The binder covers a highly charged patch on the FAD assembly factor SdhE from Pseudomonadota: a helix bearing a tryptophan and a histidine, the arginine-rich loop after it, and the edges of nearby helices.

Target sequence: MTALIAEEDISRIRWHCRRGMLELDMVLARFLEEHIDRLATPQWQEFERLVALEDQVLWQRITATAVTDSTVERLLRGCIVS

Starting antibody Fv: VH: QVQLQESGPGLVKPSETLSLTCTVSGFSVSTYHMHWVRQAPGKGLEWLGVIFVDGETQYNTPFTSRLTISVDTSKNQFSLKLSSVTAADTAVYYCARDESRILQHWGQGTLVTVSS VL: EIVLTQSPDFQSVTPKEKVTITCRASQSVSDDLHWYQQKPDQSPKLLIKHASTLMSGIPSRFSGSGSGTDFTLTINSLEAEDAATYYCQQDWRPPITFGQGTKLEIK

Predicted complex (target, then binder):
């Protein structure tokens, strides 16, 4: 029903993805490019929680090989270029 | 030591283009997001814009038609061009380095006066 | 755009006294609120990031608190060198905005 993400919220999220760590910035930018129009509200909320993490903590999460129940973490891991 | 230093002409005529360069040392300009901020005499701080490490830019709304921020990695510099200046553009201009969206390192500032 | 309103605009303060400066945001900025000190003819100096994290090399008499819309910078025992203008700044949403500043003078 309220699946649309306001442009102002999209702008803030893009802003929060610009951290100054090049590898992480590239993964986050790719995630937004590929998924921004497809995320439901719970997935946006989870993504916002993830981007609130420190750079090293977030990087460790998305480069980990351990199984995750997080749909957003799996999508982020798919944005890593090897 | 991280250092940033602004340079450029101190006087610019109305309607012309203000052009400034920030020369950095102690780090590569290509590895940090870089910002421009200005301060009119006796006034507060006003953010102008940023150039990201991937080369994209974002400008404060009033400046989108007049402002260009660019980087020259071979000289370890980034620059500002502000076209069609008026007296309202008289200010001290600062460059600043972004560290996880925190502006921790600033240049000394350079005053640009717009006058006929 | 998020407007930051500081209070007071100006305060004349006796050394050793406690000083409190407030910053109110027009909408929530979470903890993405930072404090700067600017002395005459100098560039801004970052004191506190993320509302309450004191930067390395900043005296412990400085502290910050708050989240959301209401933030406070405190100088617990003012020293003469603290005479300056203080700014809050948010980076929760572009554009980056600053408060109008609070000028502190020493009596």
């Amino acid at each position: 029903m309220t699946a649309l993400i306001a442009e102002e919220d999209i702008s803030r999220i893009r802003w929060h993805c610009r951290r100054g760590m090049l590898e992480l910035d590239m993964v986050l930018a790719r995630f937004l490019e590929e998924h921004i129009d497809r995320l439901a509200t719970p997935q946006w909320q989870e993504f916002e929680r993830l981007v609130a993490l420190e750079d090293q903590v977030l990087w460790q999460r998305i480069t980990a090989t351990a199984v995750t129940d997080s749909t957003v973490e799996r999508l982020l891991r798919g944005c890593i270029v090897s | 030591q991280v250092q940033l230093q602004e340079s450029g002409p101190g006087l610019v005529k109305p309607s012309e283009t203000l052009s400034l360069t920030c020369t950095v040392s102690g780090f590569s300009v290509s590895t940090y997001h870089m910002h421009w901020v200005r301060q009119a005499p006796g006034k507060g701080l006003e953010w102008l814009g940023v150039i990201f490490v991937d080369g994209e830019t974002q400008y404060n709304t009033p400046f989108t038609s007049r402002l260009t921020i660019s980087v020259d990695t071979s000289k370890n510099q980034f620059s500002l061009k502000l076209s069609s200046v008026t007296a309202a553009d008289t200010a001290v201009y600062y460059c600043a380095r972004d560290e996880s969206r925190i502006l921790q390192h600033w240049g000394q500032g350079t005053l640009v006066t717009v006058s006929s | 755009e998020i407007v930051l309103t500081q209070s007071p605009d100006f305060q004349s303060v006796t050394p050793k006294e406690k000083v409190t400066i407030t910053c109110r945001a027009s909408q929530s900025v979470s903890d993405d609120l930072h404090w700067y000190q600017q002395k005459p003819d100098q560039s801004p100096k970052l004191l506190i990031k993320h509302a309450s994290t004191l930067m390395s090399g900043i005296p412990s008499r400085f502290s910050g608190s708050g989240s959301g819309t209401d933030f406070t910078l405190t100088i617990n025992s003012l020293e003469a060198e603290d005479a300056a203008t203080y700014y809050c700044q948010q980076d929760w949403r572009p554009p980056i905005t600053f408060g109008q500043g609070t000028k502190l003078e020493i009596k």

HC and LC mark the binder's heavy and light chains, each numbered sequentially rather than by an antibody scheme. All structures and outcomes here come from computed predictions of the interface, with nothing measured.

## Mutant 1: HC Ile102→Val

HC Ile102, in CDR-H3, has no consistent contact with the target. The way I see it, Ile102→Val is a non-event for predicted binding. Valine makes no steady contact either, so the lost methyl group probably matters little. The starting design remains the current lead.

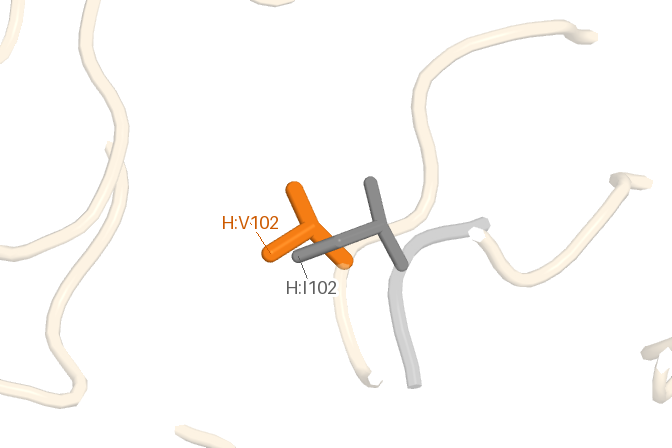
HC Ile102→Val, with the old side chain gray and the new one orange; target residues, blue in close-ups, are too distant to appear here. Each close-up shows one of several predicted models, with close polar atoms joined by dashes; a bond that most other predictions lack is treated as absent in the text.

## Mutant 2: LC Pro94→Leu

LC Pro94, in CDR-L3, rests against target Trp15. Checked Pro94→Leu in silico; it looks like a binder upgrade and becomes the current lead. Leucine keeps the Trp15 contact, while HC Gln58 and LC Ile96 lose theirs. The larger, more flexible side chain may fit the indole ring better.

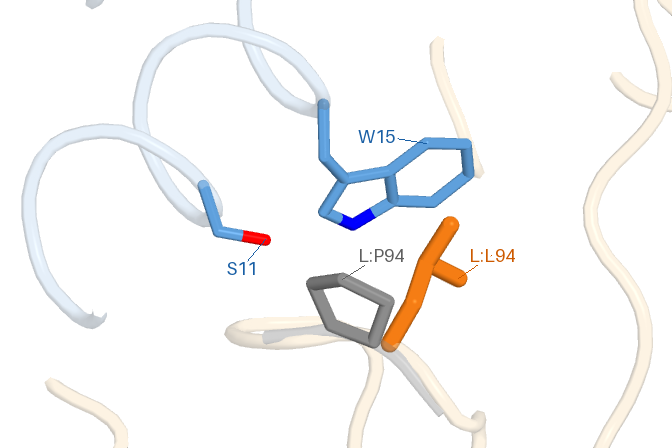
LC Pro94→Leu beside target Ser11 and Trp15.

## Mutant 3: LC Arg93→Thr + LC Leu94→Pro

In CDR-L3, LC Arg93 salt-bridges to target Asp9, hydrogen-bonds to the Glu8 backbone and lies against Glu8 and Arg12. LC Leu94 meets target Trp15. With both edits, the binder is predicted to rank far below the current lead. Threonine only grazes target Arg12 and Trp15, while proline still meets Trp15. Losing arginine's polar contacts probably adds to the cost of undoing the leucine.

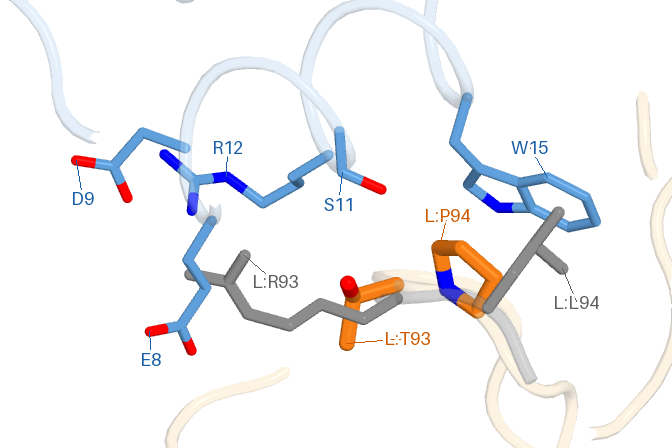
LC Arg93→Thr + LC Leu94→Pro with target Glu8, Asp9, Arg12 and Trp15.

## Mutant 4: HC His33→Glu + LC Trp92→Glu

HC His33 (CDR-H1) sits against target Arg18 and Gly20, hydrogen-bonding to the Gly20 backbone. LC Trp92 (CDR-L3) covers target Arg12 and His16. Applied to this binder, the pair is predicted to be highly detrimental to binding. HC Glu33 and LC Glu92 form salt bridges to target Arg18 and Arg12 respectively, but the Gly20 contacts and tryptophan packing vanish. Charge pairing apparently cannot replace what the rings supply, though neither edit is isolated.

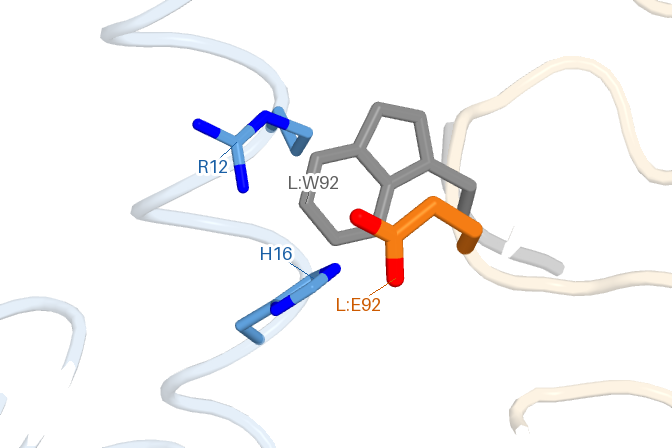
LC Trp92→Glu with target Arg12 and His16.

## Mutant 5: HC His35→Asp

HC His35, in CDR-H1, just brushes target Trp15. Logged His35→Asp. Predicted affinity for the target: worsened. Aspartate has no steady target contact. So small a contact change explains little, but a partly buried charge could be costly.

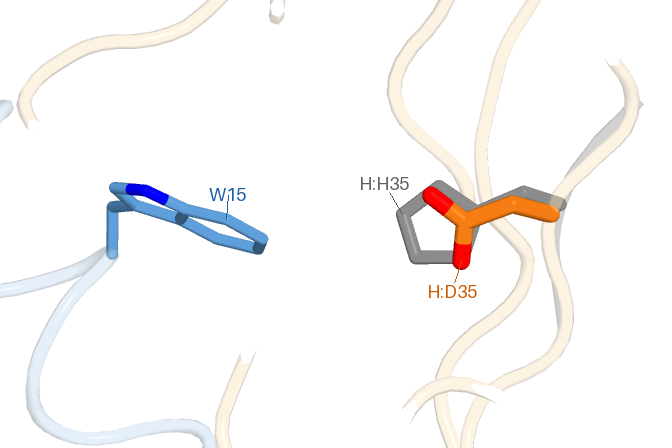
HC His35→Asp near target Trp15.

## Mutant 6: HC Val53→Ile + LC Asp32→Tyr

In the current lead, HC Val53 (CDR-H2) grazes target Asp25, and LC Asp32 (CDR-L1) hardly reaches target His16. The way I see it, this pair is a predicted gain for binding. Isoleucine now settles against target Leu22 and tyrosine against His16, while HC Arg101 gains a hydrogen bond to the His16 backbone and sits near target Arg19. Fuller packing at either site could be responsible. Both edits join LC Leu94 in the current lead.

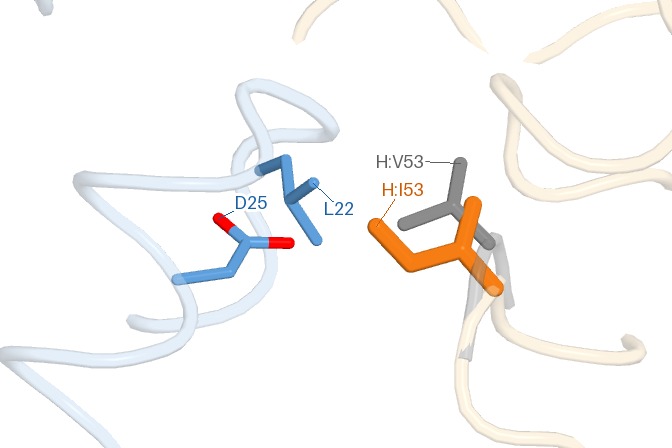
HC Val53→Ile with target Leu22 and Asp25.

## Mutant 7: HC Arg101→Ile

HC Arg101, in CDR-H3, lies along target Trp15 and His16 and hydrogen-bonds to the His16 backbone, close to the like charge of Arg19. With Arg101→Ile, the binder is expected to rank far below the current lead. Isoleucine contacts the same residues and removes the like-charge pairing, but loses the hydrogen bond. Arginine's reach and polar tip seem worth more than any repulsion costs.

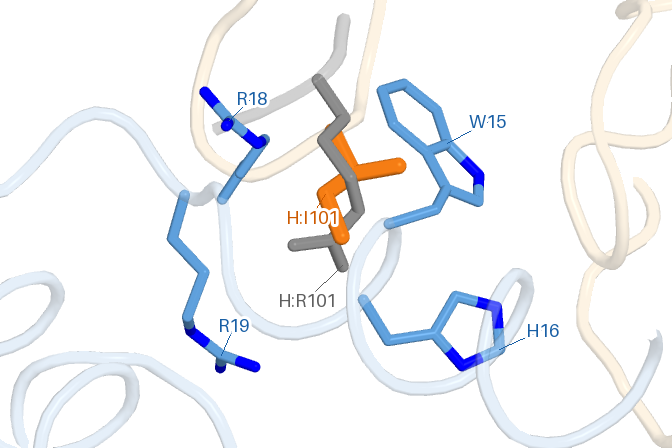
HC Arg101→Ile among target Trp15, His16, Arg18 and Arg19.

## Mutant 8: LC Asp91→Asn + LC Trp92→Tyr

In CDR-L3, the backbones of LC Asp91 and LC Trp92 hydrogen-bond to target Trp15 and His16 respectively, and the Trp92 ring covers target Arg12 and His16. Applied to this binder, the pair is predicted to be neutral for binding, and is not kept. The backbone bonds survive, and tyrosine preserves the packing while adding a hydrogen bond to Arg12. One aromatic ring appears to stand in for the other.

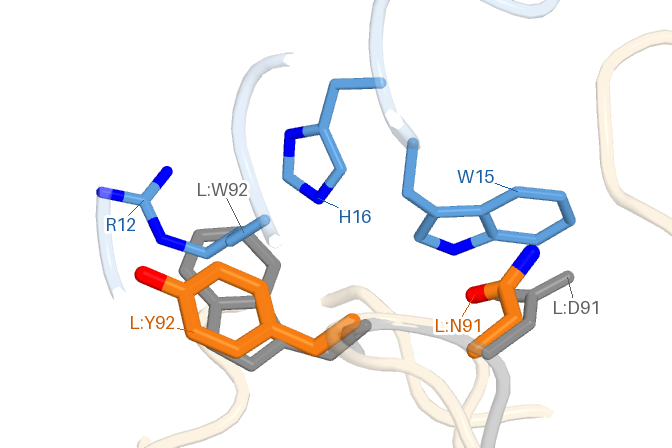
LC Asp91→Asn + LC Trp92→Tyr with target Arg12, Trp15 and His16.

## Mutant 9: HC Thr31→Asn

HC Thr31, in CDR-H1, skims target Gly20. Logged Thr31→Asn. Modelled affinity: maintained, with the current lead unchanged. Asparagine is just as peripheral, which probably explains the tolerance.

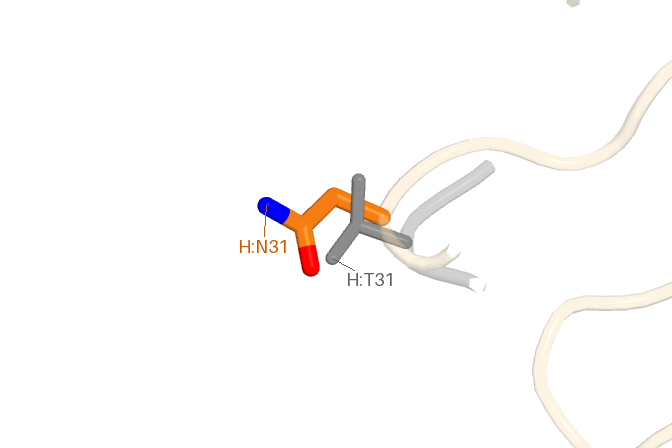
HC Thr31→Asn, with no target residue near enough to draw.

## Mutant 10: HC His33→Leu + LC Arg93→Ser

HC His33 lies against target Arg18 and Gly20, and in the current lead hydrogen-bonds to both Asp25 and the Gly20 backbone. LC Arg93 engages target Glu8, Asp9 and Arg12. Checked the pair in silico; it looks like a major binder downgrade. Leucine and serine make only glancing contacts. New links elsewhere, including a salt bridge from LC Lys49 to target Glu54, apparently cannot offset the polar bonds lost on both chains.

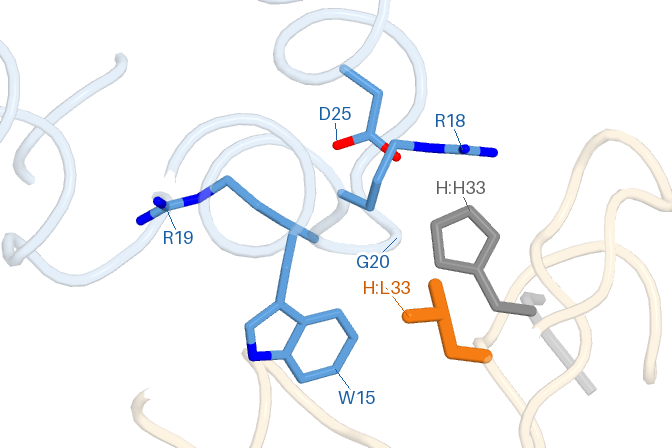
HC His33→Leu with target Trp15, Arg18, Arg19, Gly20 and Asp25.

## Mutant 11: HC Thr31→Asn + HC His33→Leu

HC Thr31 only skims target Gly20, whereas HC His33 bonds to Gly20 and Asp25. With these edits, the binder likely ranks below the current lead in predicted binding. Asparagine stays marginal, and leucine rests on target Trp15 without histidine's hydrogen bonds. Since Thr31→Asn alone is neutral, His33→Leu probably causes the loss. The steeper fall in mutant 10 then suggests a separate cost for LC Arg93→Ser.

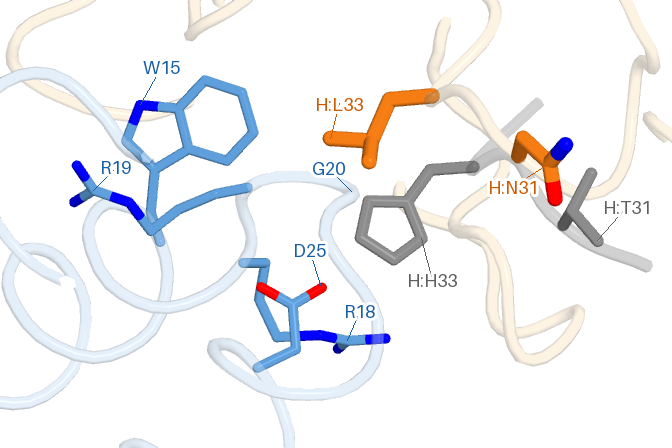
HC Thr31→Asn + HC His33→Leu near target Trp15, Arg18, Gly20 and Asp25.

## Mutant 12: HC Asp98→Tyr + HC Arg101→Tyr

In CDR-H3, HC Asp98 brushes target Trp15, while HC Arg101 lies along Trp15 and His16. Applied to this binder, the pair is predicted to be strongly detrimental to binding. HC Tyr98 meets target Trp15 and Arg19, and HC Tyr101 hydrogen-bonds to target His16, Arg19 and Val51. However, HC His33 loses its hold on target Gly20. The bulky rings may gain their contacts by displacing the target loop.

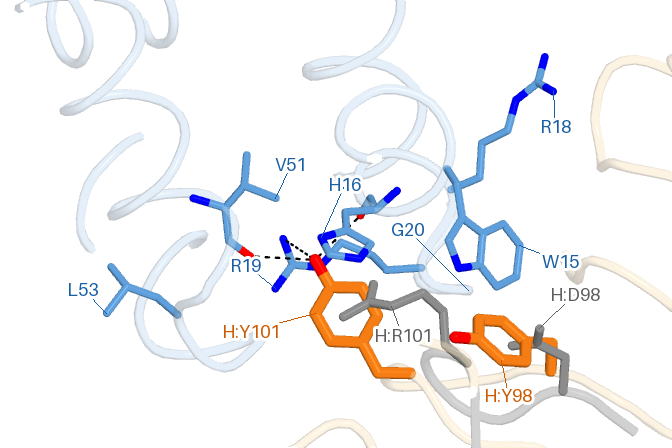
HC Asp98→Tyr + HC Arg101→Tyr with target Trp15, His16, Arg19, Gly20 and Val51.

## Mutant 13: HC Phe52→Met + HC Glu56→Gln

In CDR-H2, HC Phe52 presses against target Trp15 and Arg18, and HC Glu56 salt-bridges to that arginine. Logged both edits. Computed affinity: worsened. Methionine keeps the same neighbours, while glutamine reduces the salt bridge to a hydrogen bond. Arginine pairs well with both aromatic faces and negative charges, so either removal could be responsible.

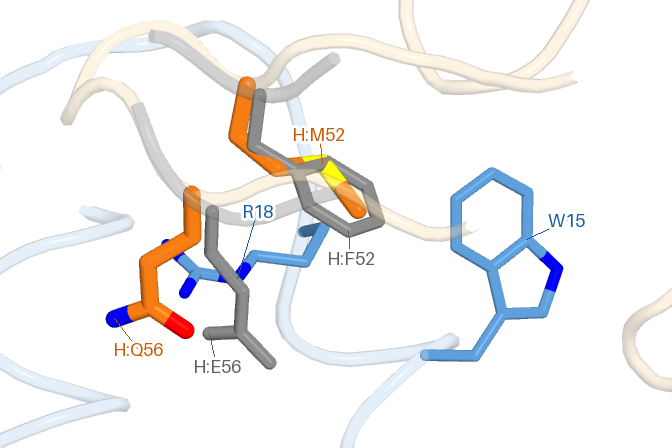
HC Phe52→Met + HC Glu56→Gln beside target Trp15 and Arg18.

## Mutant 14: LC Met55→Leu

LC Met55, in CDR-L2, makes no lasting target contact. The way I see it, Met55→Leu leaves predicted binding about where it is, and the current lead stands. Leucine also stays off the target, the likely reason so little changes.

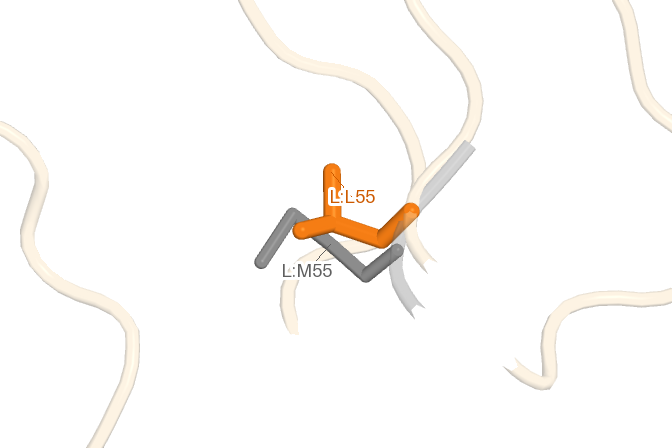
LC Met55→Leu, with no target residue within drawing range.

## Mutant 15: HC Ser100→Tyr + LC Arg93→Asn

HC Ser100 (CDR-H3) hydrogen-bonds to target Asp55 and, backbone to backbone, to Arg19. LC Arg93 holds target Glu8 and Asp9. Checked the pair in silico; it looks like a steep binder downgrade. Tyrosine leans on Asp55 without serine's bonds, and asparagine only grazes target Arg12 and Trp15. Both sites lose polar contacts, so either or both may drive the decline.

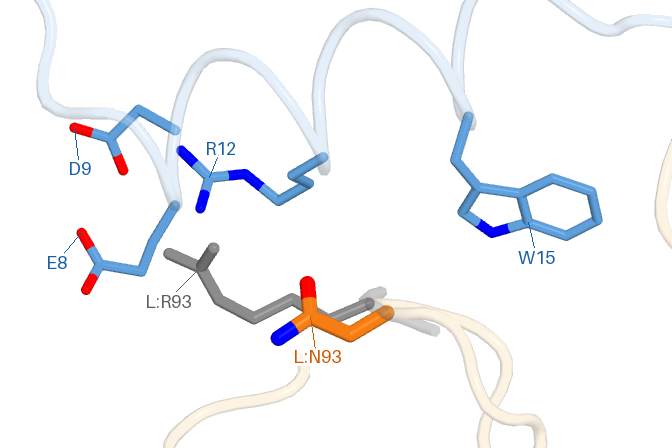
LC Arg93→Asn with target Glu8, Asp9, Arg12 and Trp15.

## Mutant 16: HC His33→Leu + HC Phe52→Tyr

HC His33 bonds to target Gly20 and Asp25, and HC Phe52 contacts target Trp15 and Arg18. With this pair, the binder is predicted to rank far below the current lead. Leucine keeps only an Arg18 contact, while tyrosine retains phenylalanine's partners. The fall exceeds that of mutant 11, hinting that the added hydroxyl is unwelcome in this pairing, though the contacts do not show why.

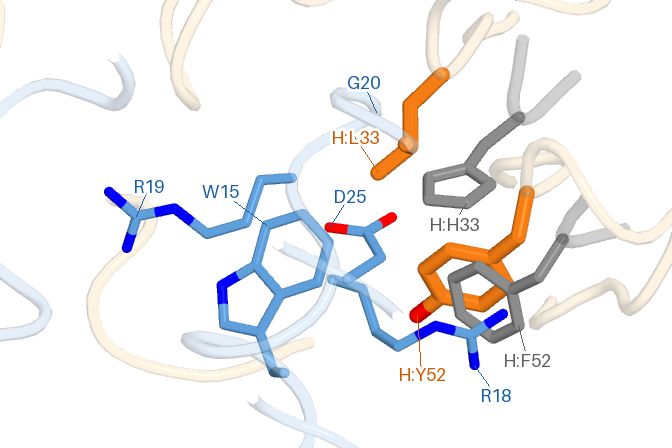
HC His33→Leu + HC Phe52→Tyr with target Trp15, Arg18, Gly20 and Asp25.

## The resulting design

The best design is mutant 6, carrying HC Val53→Ile + LC Asp32→Tyr + LC Pro94→Leu. Its interface is modelled with confidence, and its predicted binding is far better than that of the starting design.

Final sequence: VH: QVQLQESGPGLVKPSETLSLTCTVSGFSVSTYHMHWVRQAPGKGLEWLGVIFIDGETQYNTPFTSRLTISVDTSKNQFSLKLSSVTAADTAVYYCARDESRILQHWGQGTLVTVSS VL: EIVLTQSPDFQSVTPKEKVTITCRASQSVSDYLHWYQQKPDQSPKLLIKHASTLMSGIPSRFSGSGSGTDFTLTINSLEAEDAATYYCQQDWRLPITFGQGTKLEIK

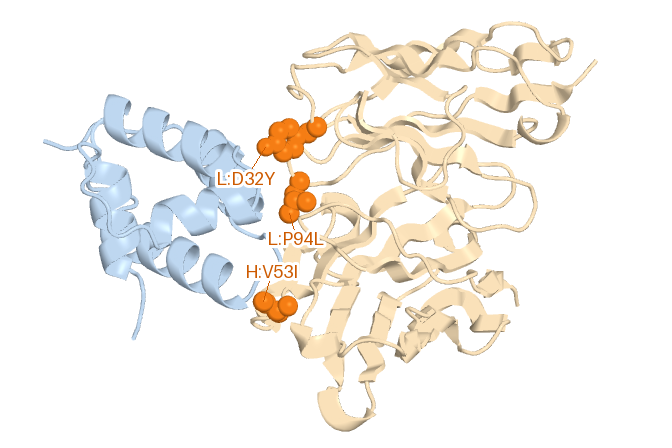
The whole final complex, with the target pale blue, the binder pale orange and side chains that differ from the start as orange spheres.

## What SdhE wants from a binder

The predictions favor a preserved polar core. That means histidine at HC 33 for target Gly20 and Asp25, arginine at HC 101 for the target His16 backbone, and arginine at LC 93 for target Glu8 and Asp9. Of these, only HC Arg101 is edited alone. Paired edits also lend some support to a small hydrogen-bonding residue at HC 100, and to HC Phe52 and acidic HC Glu56 around target Arg18.

Around that core, they favor fuller hydrophobic or aromatic packing: LC Leu94 on target Trp15 and, as a pair, HC Ile53 on target Leu22 with LC Tyr32 on target His16. LC 92 appears to accept either tryptophan or tyrosine.

They disfavor aspartate at HC 35, tyrosines at HC 98 and 101 together, and trading the rings at HC 33 and LC 92 for glutamates, even where new contacts form. Conservative edits at or beyond the rim make little predicted difference.